The target is a UvrD-helicase domain-containing protein from Gammaproteobacteria.

Target sequence: TSQGGMWVGTFHGLAHRLLRAHHMDANLPQDFQILDSEDQLRLLKRLIKAMNLDETQWPPRQAMWYINGQKDEGLRPHHIQSFGNPVEQTWQNVYKAYQEACDRAGLVDFAELLLRAHELWL

Starting nanobody, numbered sequentially along the chain: QVQLQESGGGLVQAGGSLRLSCAASGNIVSLDIVGWYRQAPGKEREFVAGIIVRLTDYADSVKGRFTISRDNAKNTVYLQMNSLKPEDTAVYYCAAFSYSVGREYWGQGTQVTVSS

Co-folded model of the target and the binder:
């Protein structure tokens, strides 16, 4: 690839090694991939459009910050309650749809990697 | 601007031990995801050991001899190298992967030389 032109231990390789070594790749396809921030943003942009949400009102970058923030707090979509807040409910729906798309495609973003490492102890 | 600094390298006889340290200057870089790599003269850089949160993994060539550990209070990652062999001679680099910044950071390297 363009990242140095030679295969040497990189972050993506390190992530793969650690996930496999600790069996954290449960429910992932054998060829799962690590999703970087730019690809995460592109996926969210496509998803927000597919959900008929206005990108000026629901910016994909803000969706990315919301999702990563929830994962940093250990919260998956089913852990979150909107309490009648329509803005929060919309971001929760985006998070749920995003995670379902990642699971179907075998994609693991950086926050998901850390969340899986944390969940190993539960 | 973040700088990673390795320390603890040096000259040691075969069978000896060294402890490498990797510390970050500044408060921007989380050391939650850290790898140690090494490069011997004329060879490509290779993975040695890695840690994510509290989970570790090692290259087969160092398993059982090297231990990676973390001191969160000091924001420092260590590589304890025991039973050193001449083939462990290399420049050792630490790399930290910052999730919050989305970037990979590398240190300058520290020389480890194991004489027979």
């Amino acid at each position: 690839t363009s990242q140095g032109g030679m295969w040497v231990g990189t972050f993506h390789g390190l992530a793969h090694r650690l996930l496999r070594a600790h069996h954290m790749d449960a429910n992932l396809p054998q060829d799962f991939q690590i999703l970087d921030s730019e690809d995460q943003l592109r996926l969210l942009k496509r998803l927000i459009k597919a959900m008929n949400l206005d990108e000026t009102q629901w910016p994909p970058r803000q969706a990315m910050w919301y999702i990563n923030g929830q994962k940093d707090e250990g919260l998956r979509p089913h852990h979150i309650q909107s309490f009648g807040n329509p803005v929060e409910q919309t971001w929760q729906n985006v998070y749920k749809a995003y995670q379902e798309a990642c699971d179907r495609a075998g994609l693991v973003d950086f926050a998901e990697l850390l969340l899986r490492a944390h969940e190993l102890w539960l | 601007q973040v700088q990673l600094q390795e320390s603890g390298g040096g000259l040691v006889q075969a069978g000896g031990s060294l402890r490498l340290s990797c510390a970050a200057s500044g408060n921007i870089v989380s050391l939650d995801i850290v790898g140690w790599y090494r490069q011997a003269p004329g060879k490509e850089r290779e993975f040695v050991a890695g840690i994510i949160v509290r989970l570790t993994d090692y290259a087969d060539s160092v398993k059982g001899r090297f231990t990676i550990s973390r001191d969160n209070a000091k924001n420092t990652v260590y590589l304890q190298m025991n039973s050193l062999k001449p083939e462990d001679t290399a420049v050792y680099y630490c790399a930290a992967f910052s999730y919050s910044v989305g970037r990979e950071y590398w240190g300058q390297g520290t020389q480890v030389t194991v004489s027979s």

All structures and outcomes here are computed predictions, not laboratory measurements.

The first mutant combines V34I, L55F and Y99A. Binder V34 grazes target L14, L55 in CDR2 rests on target H22, M24, A117 and L120, and Y99 in CDR3 meets target N68, D72, F110, A111 and L114. The substitutions weaken predicted binding, and no reliable pose emerges. Removing the tyrosine ring or crowding position 55 could be responsible, so the starting design remains the running best.

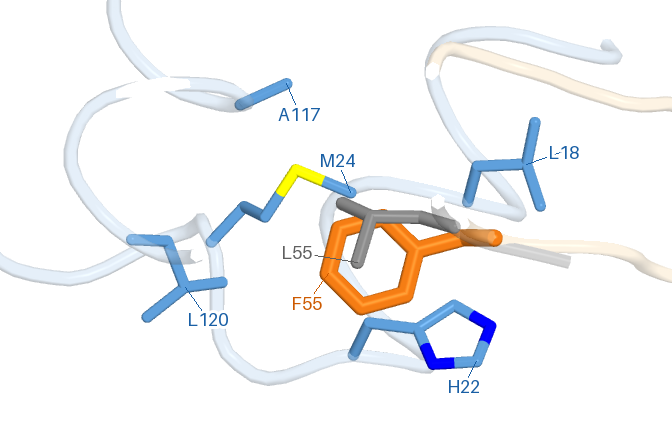
Binder L55F near target H22, M24, A117 and L120, with the old side chain gray, the new one orange and target residues blue. Only one of the repeated predictions is pictured each time, with dashes for its possible hydrogen bonds; only those that persist from model to model count as bonds in the text.

The next mutant carries V34S, R54G and D57E. Besides V34, it replaces binder R54, which lies against target W121, and D57, which forms a salt bridge with target R17 and touches A21. It is predicted to perform worse than the running best, and its placement is uncertain. Glutamate keeps the charge but may be too long here, although the other substitutions could equally be at fault.

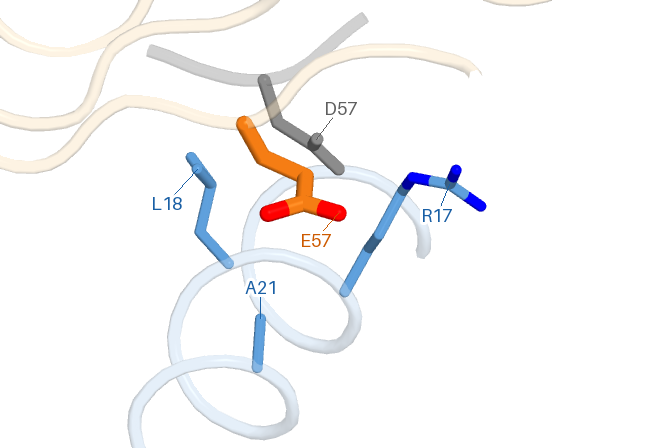
Binder D57E beside target R17, L18 and A21.

I52L, L55G and Y99F alter binder I52, which contacts target L18, L113 and A117, together with L55 and Y99. Versus the running best, this mutant is predicted to bind worse, with no dependable pose. Glycine removes the leucine side chain and adds flexibility, plausibly unsettling CDR2.

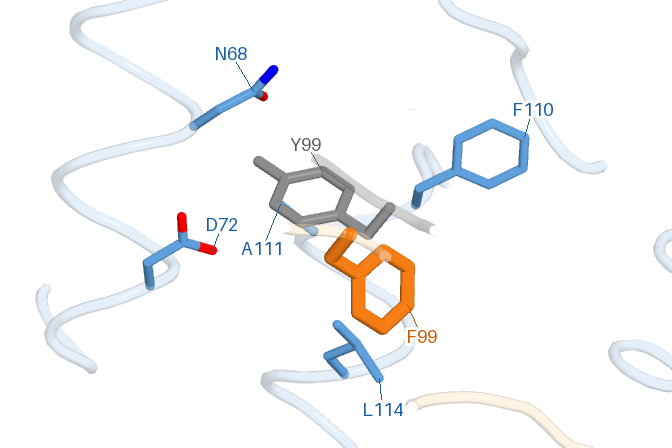
Binder Y99F, overlaid on the earlier pose, with target N68, D72, F110 and L114.

V34I, R54V and D57S revisit the binder residues facing target L14, W121 and R17, respectively. Modelled binding is weaker than that of the running best, and the pose is unresolved. Serine cannot form a salt bridge with R17, which is one possible cause.

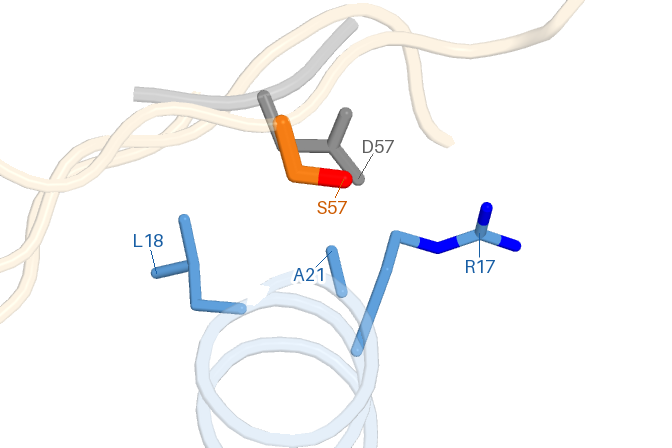
Binder D57S near target R17, L18 and A21.

Another mutant joins I33T, D57N and F97Y. Binder I33 in CDR1 contacts target F11 and L114, F97 in CDR3 contacts target F11 and L14, and D57 pairs with target R17. The combination is predicted to destabilize binding and yields no trustworthy pose. It brings hydroxyl groups to a hydrophobic patch and removes the charge opposite R17, either of which may be costly.

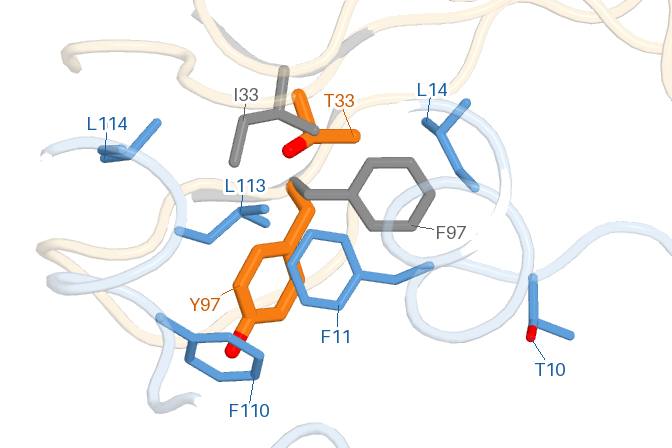
Binder F97Y and I33T, overlaid on the earlier pose, near target F11, L14 and L114.

I52L and Y99F are next tested alone, replacing the isoleucine beside target L18, L113 and A117 and the tyrosine reaching target N68 and D72. The modelled complex is likely tighter, and this mutant becomes the running best. Binder L52 retains only A117, while F99 leaves the polar residues and settles among target F11, F110, L113 and L114. Binder I33 trades target L114 for L14 and A15. Losing the hydroxyl plausibly lets ring 99 sit in more hydrophobic surroundings, though neither substitution is isolated. The comparison also identifies L55G as the damaging addition in the third mutant.

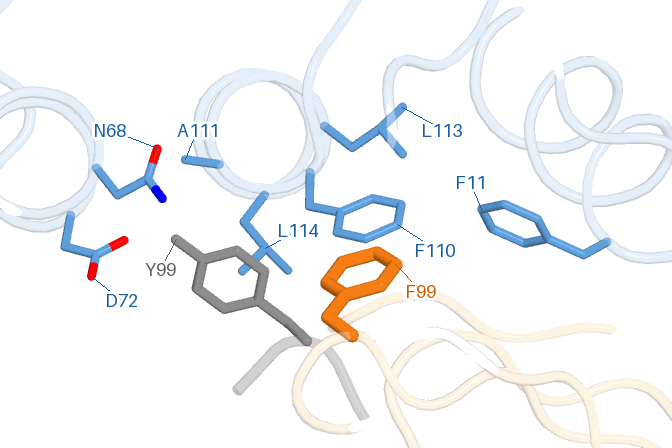
Binder Y99F amid target F11, N68, D72, F110, L113 and L114.

On this background come Y58A, F99R and G102N. Binder Y58 makes a backbone hydrogen bond to target R17, F99 occupies the hydrophobic patch, and G102 has no lasting contact. The substitutions weaken predicted binding. Binder A58 keeps the backbone bond, N102 brushes target S37, and R99 forms a salt bridge with target D72 but loses F11 and L113. An exposed ion pair may be poor compensation for aromatic packing.

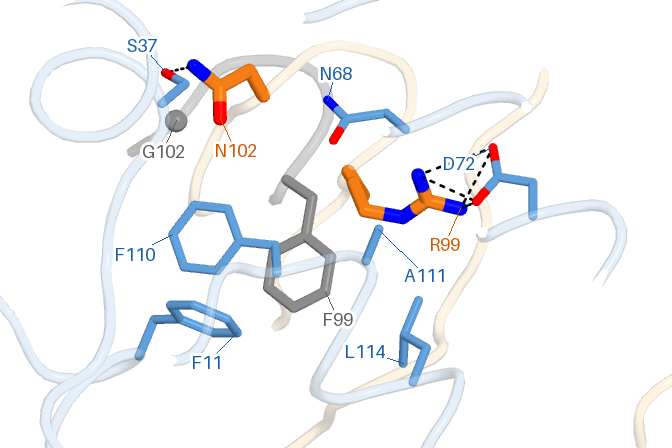
Binder F99R and G102N near target F11, S37, D72 and F110.

L55K and D57L replace the binder leucine resting on target H22 and A117 and the aspartate paired with target R17. This mutant is predicted to perform far worse than the running best and has no reliable pose. CDR2 loses an acid and gains a base near the positively charged R17, which is probably unfavorable.

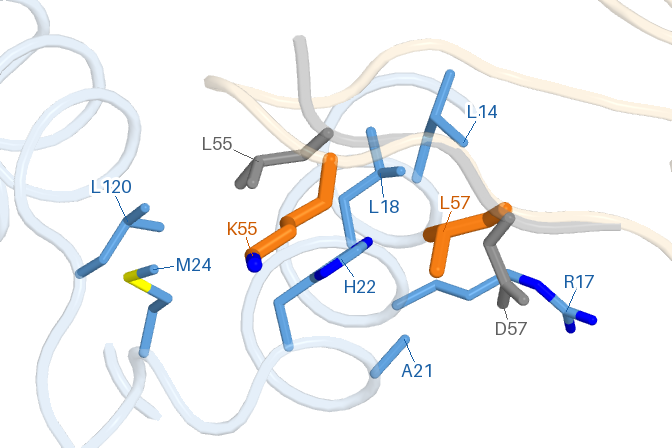
Binder L55K and D57L, overlaid on the earlier pose, near target R17, A21 and H22.

F99Y, S100K and G102N change the binder ring lying on target F11, F110, L113 and L114, plus two CDR3 residues without steady contacts. Versus the running best, the mutant is expected to bind worse. Binder Y99 hydrogen-bonds to target N68, K100 forms a salt bridge with target D72, and N102 stays free. Position 99 again loses F11 and L113, suggesting that polar partners draw it away from better packing.

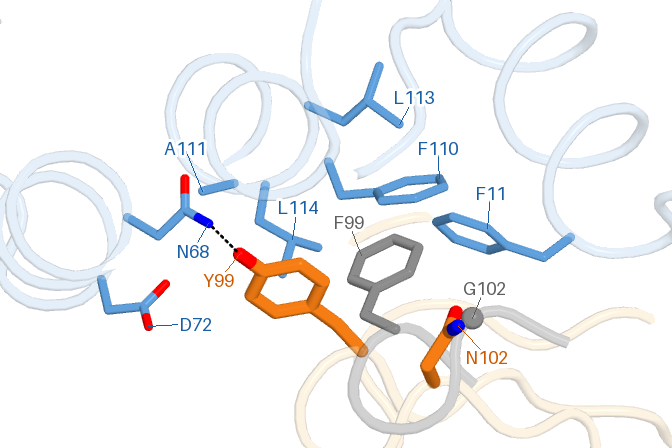
Binder F99Y and G102N with target F11, N68, D72 and L113.

The following mutant carries T56Q, D57A and F97V. Binder T56 hydrogen-bonds through the backbone to target H22, D57 pairs with target R17, and F97 now touches target W7, F11 and F110. Its computed binding is weaker than that of the running best. Binder Q56 preserves the backbone bond, but A57 only rests against R17 and L18, Y58 loses its bond to R17, and V97 falls short of F110. The lost polar links and smaller side chain at 97 probably both contribute.

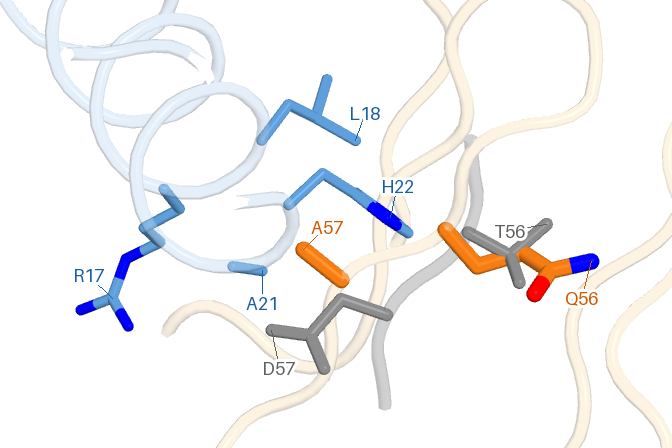
Binder D57A and T56Q beside target R17, L18, A21 and H22.

R54M and G102L place hydrophobic side chains at binder positions with no persistent contact in the running best. The pair is predicted to destabilize binding. Binder M54 reaches target W121 and L102 reaches target F110, while D57 packs less against target R17. These contacts do not clearly explain the decline.

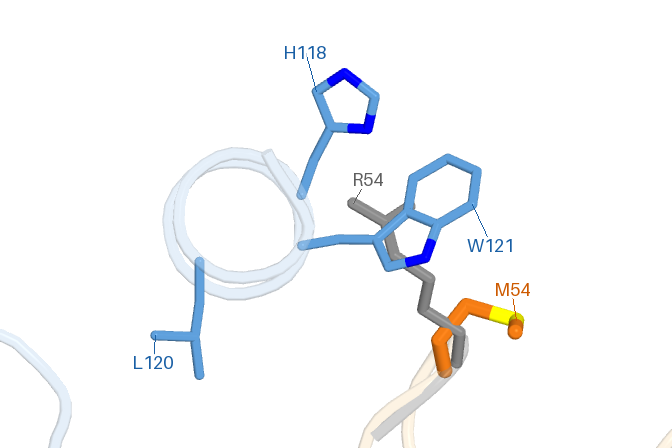
Binder R54M near target H118, L120 and W121.

I33S, D57F and F97L replace the binder isoleucine on target F11, L14 and A15, the aspartate at R17, and the ring on W7, F11 and F110. The modelled complex is likely far looser than with the running best, and no pose is well defined. Thinning the packing around F11 while removing the salt bridge probably undermines both regions at once.

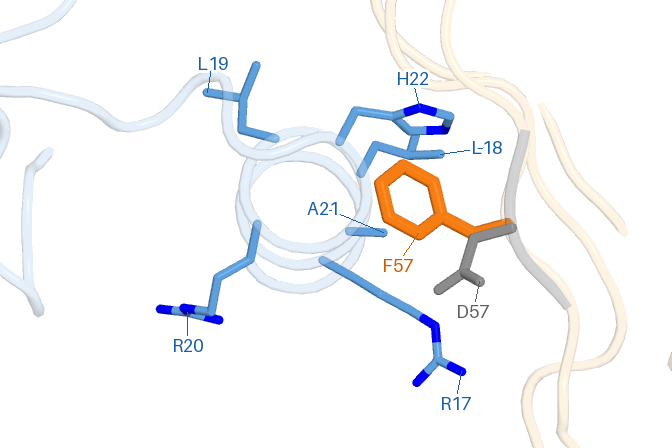
Binder D57F, overlaid on the earlier pose, near target R17, A21 and H22.

L52I, F97P and G102N alter binder L52, which touches target A117, along with F97 and the unengaged G102. They weaken predicted binding. Binder I52 contacts target L18 and L113, N102 finds no partner, P97 keeps only target F11, and F99 loses target F11 and F110. Proline may distort CDR3 as well as removing a ring.

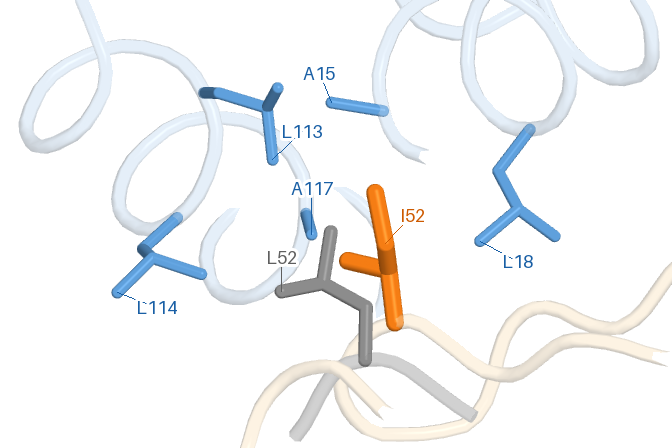
Binder L52I among target L18, L113 and A117.

S30F, I33M and G102N change binder I33, seated on target F11, L14 and A15, and two residues lacking steady contacts. This mutant is predicted to perform far better than the running best and takes its place. The pose shifts. Binder M33 adds target L18, D32 packs against and hydrogen-bonds to target W121, and framework Y37 meets target T10, while V53 and L55 leave target A117. Binder F30 has no stable partner, and N102 only skims target D72. The longer, flexible methionine may suit the hydrophobic surface, but its contribution cannot be separated from the others.

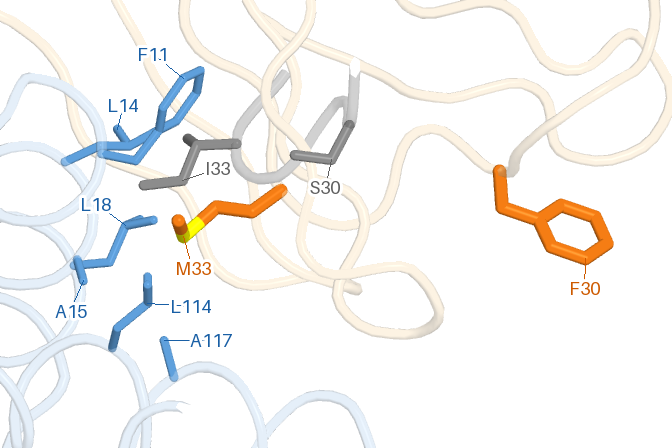
Binder I33M and S30F, with target F11, L14, A15 and L18.

D32W, L55T and N102K then replace the binder residues at target W121, H22 and D72, respectively. Versus the running best, the mutant is predicted to bind far worse, without a credible pose. Tryptophan cannot accept a hydrogen bond as aspartate does, and threonine is shorter and more polar than leucine, so either may disrupt the interface.

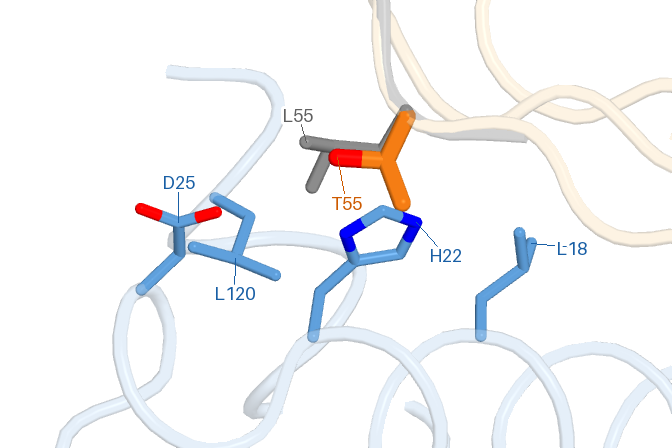
Binder L55T, overlaid on the earlier pose, near target L18, H22 and L120.

In the mutant with M33I, V53L and F97Y, the replaced binder residues are M33 on target F11, L14, A15 and L18, V53 on target W121, and F97 on target F11 and L114. Modelled binding is far weaker than that of the running best, and the pose moves. Binder I33 keeps the same partners as methionine, but L53 turns to target L114, Y97 exchanges L114 for F110, and D32 loses W121 entirely. The altered pose and lost hydrogen bond offer a likelier explanation than the contacts at position 33.

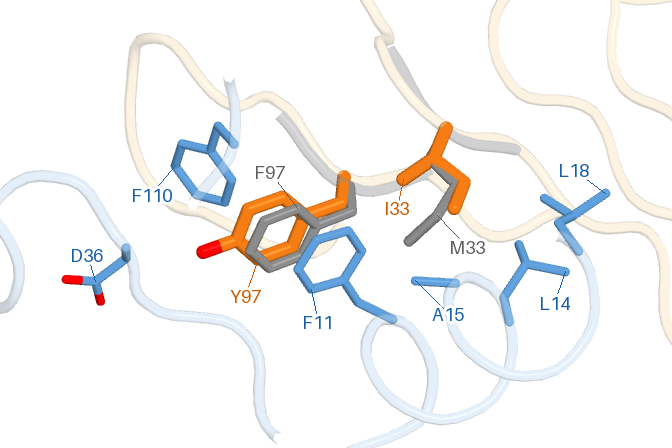
Binder M33I and F97Y, with the old binder overlaid on the new pose, near target F11, L14, L18 and F110.

The best design overall carries S30F, I33M, I52L, Y99F and G102N. It has a confidently modelled interface and is predicted to bind far better than the starting nanobody.

Final sequence: QVQLQESGGGLVQAGGSLRLSCAASGNIVFLDMVGWYRQAPGKEREFVAGILVRLTDYADSVKGRFTISRDNAKNTVYLQMNSLKPEDTAVYYCAAFSFSVNREYWGQGTQVTVSS

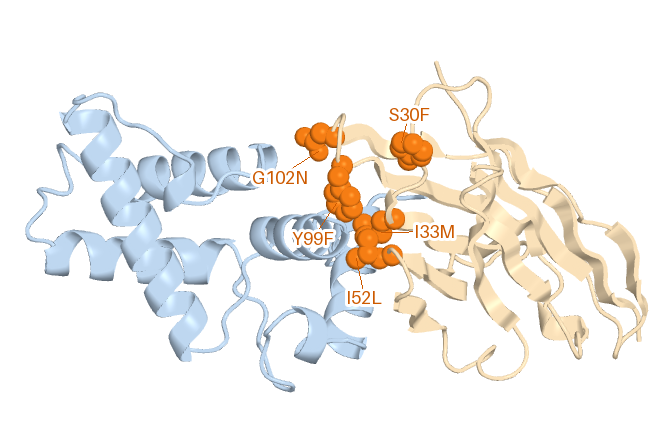
The final complex, with the target pale blue, the binder pale orange and side chains that differ from the start as orange spheres.

The predictions favor hydrophobic coverage of the target's helical face. Binder M33 lies on target F11, L14, A15 and L18, F97 on target F11 and L114, and F99 on target L114, A117, H118 and W121. Binder L52 and V53 also surround W121, while framework Y37, F47 and W106 extend coverage over target T10, F11, L14 and R17. Phenylalanine is the preferred residue tested at both 97 and 99. The favored polar links are binder D57 to target R17, binder D32 to target W121, and backbone bonds from binder positions 56 and 58 to target H22 and R17. Leucine is best retained at 55, against target H22.

Most substitutions are tested in groups, so individual preferences remain inferences. With that caveat, the predictions argue against replacing binder D57 or L55, placing small polar residues at 33, shrinking or hydroxylating F97, and trading hydrophobic packing at 99 for polar contacts with target N68 or D72.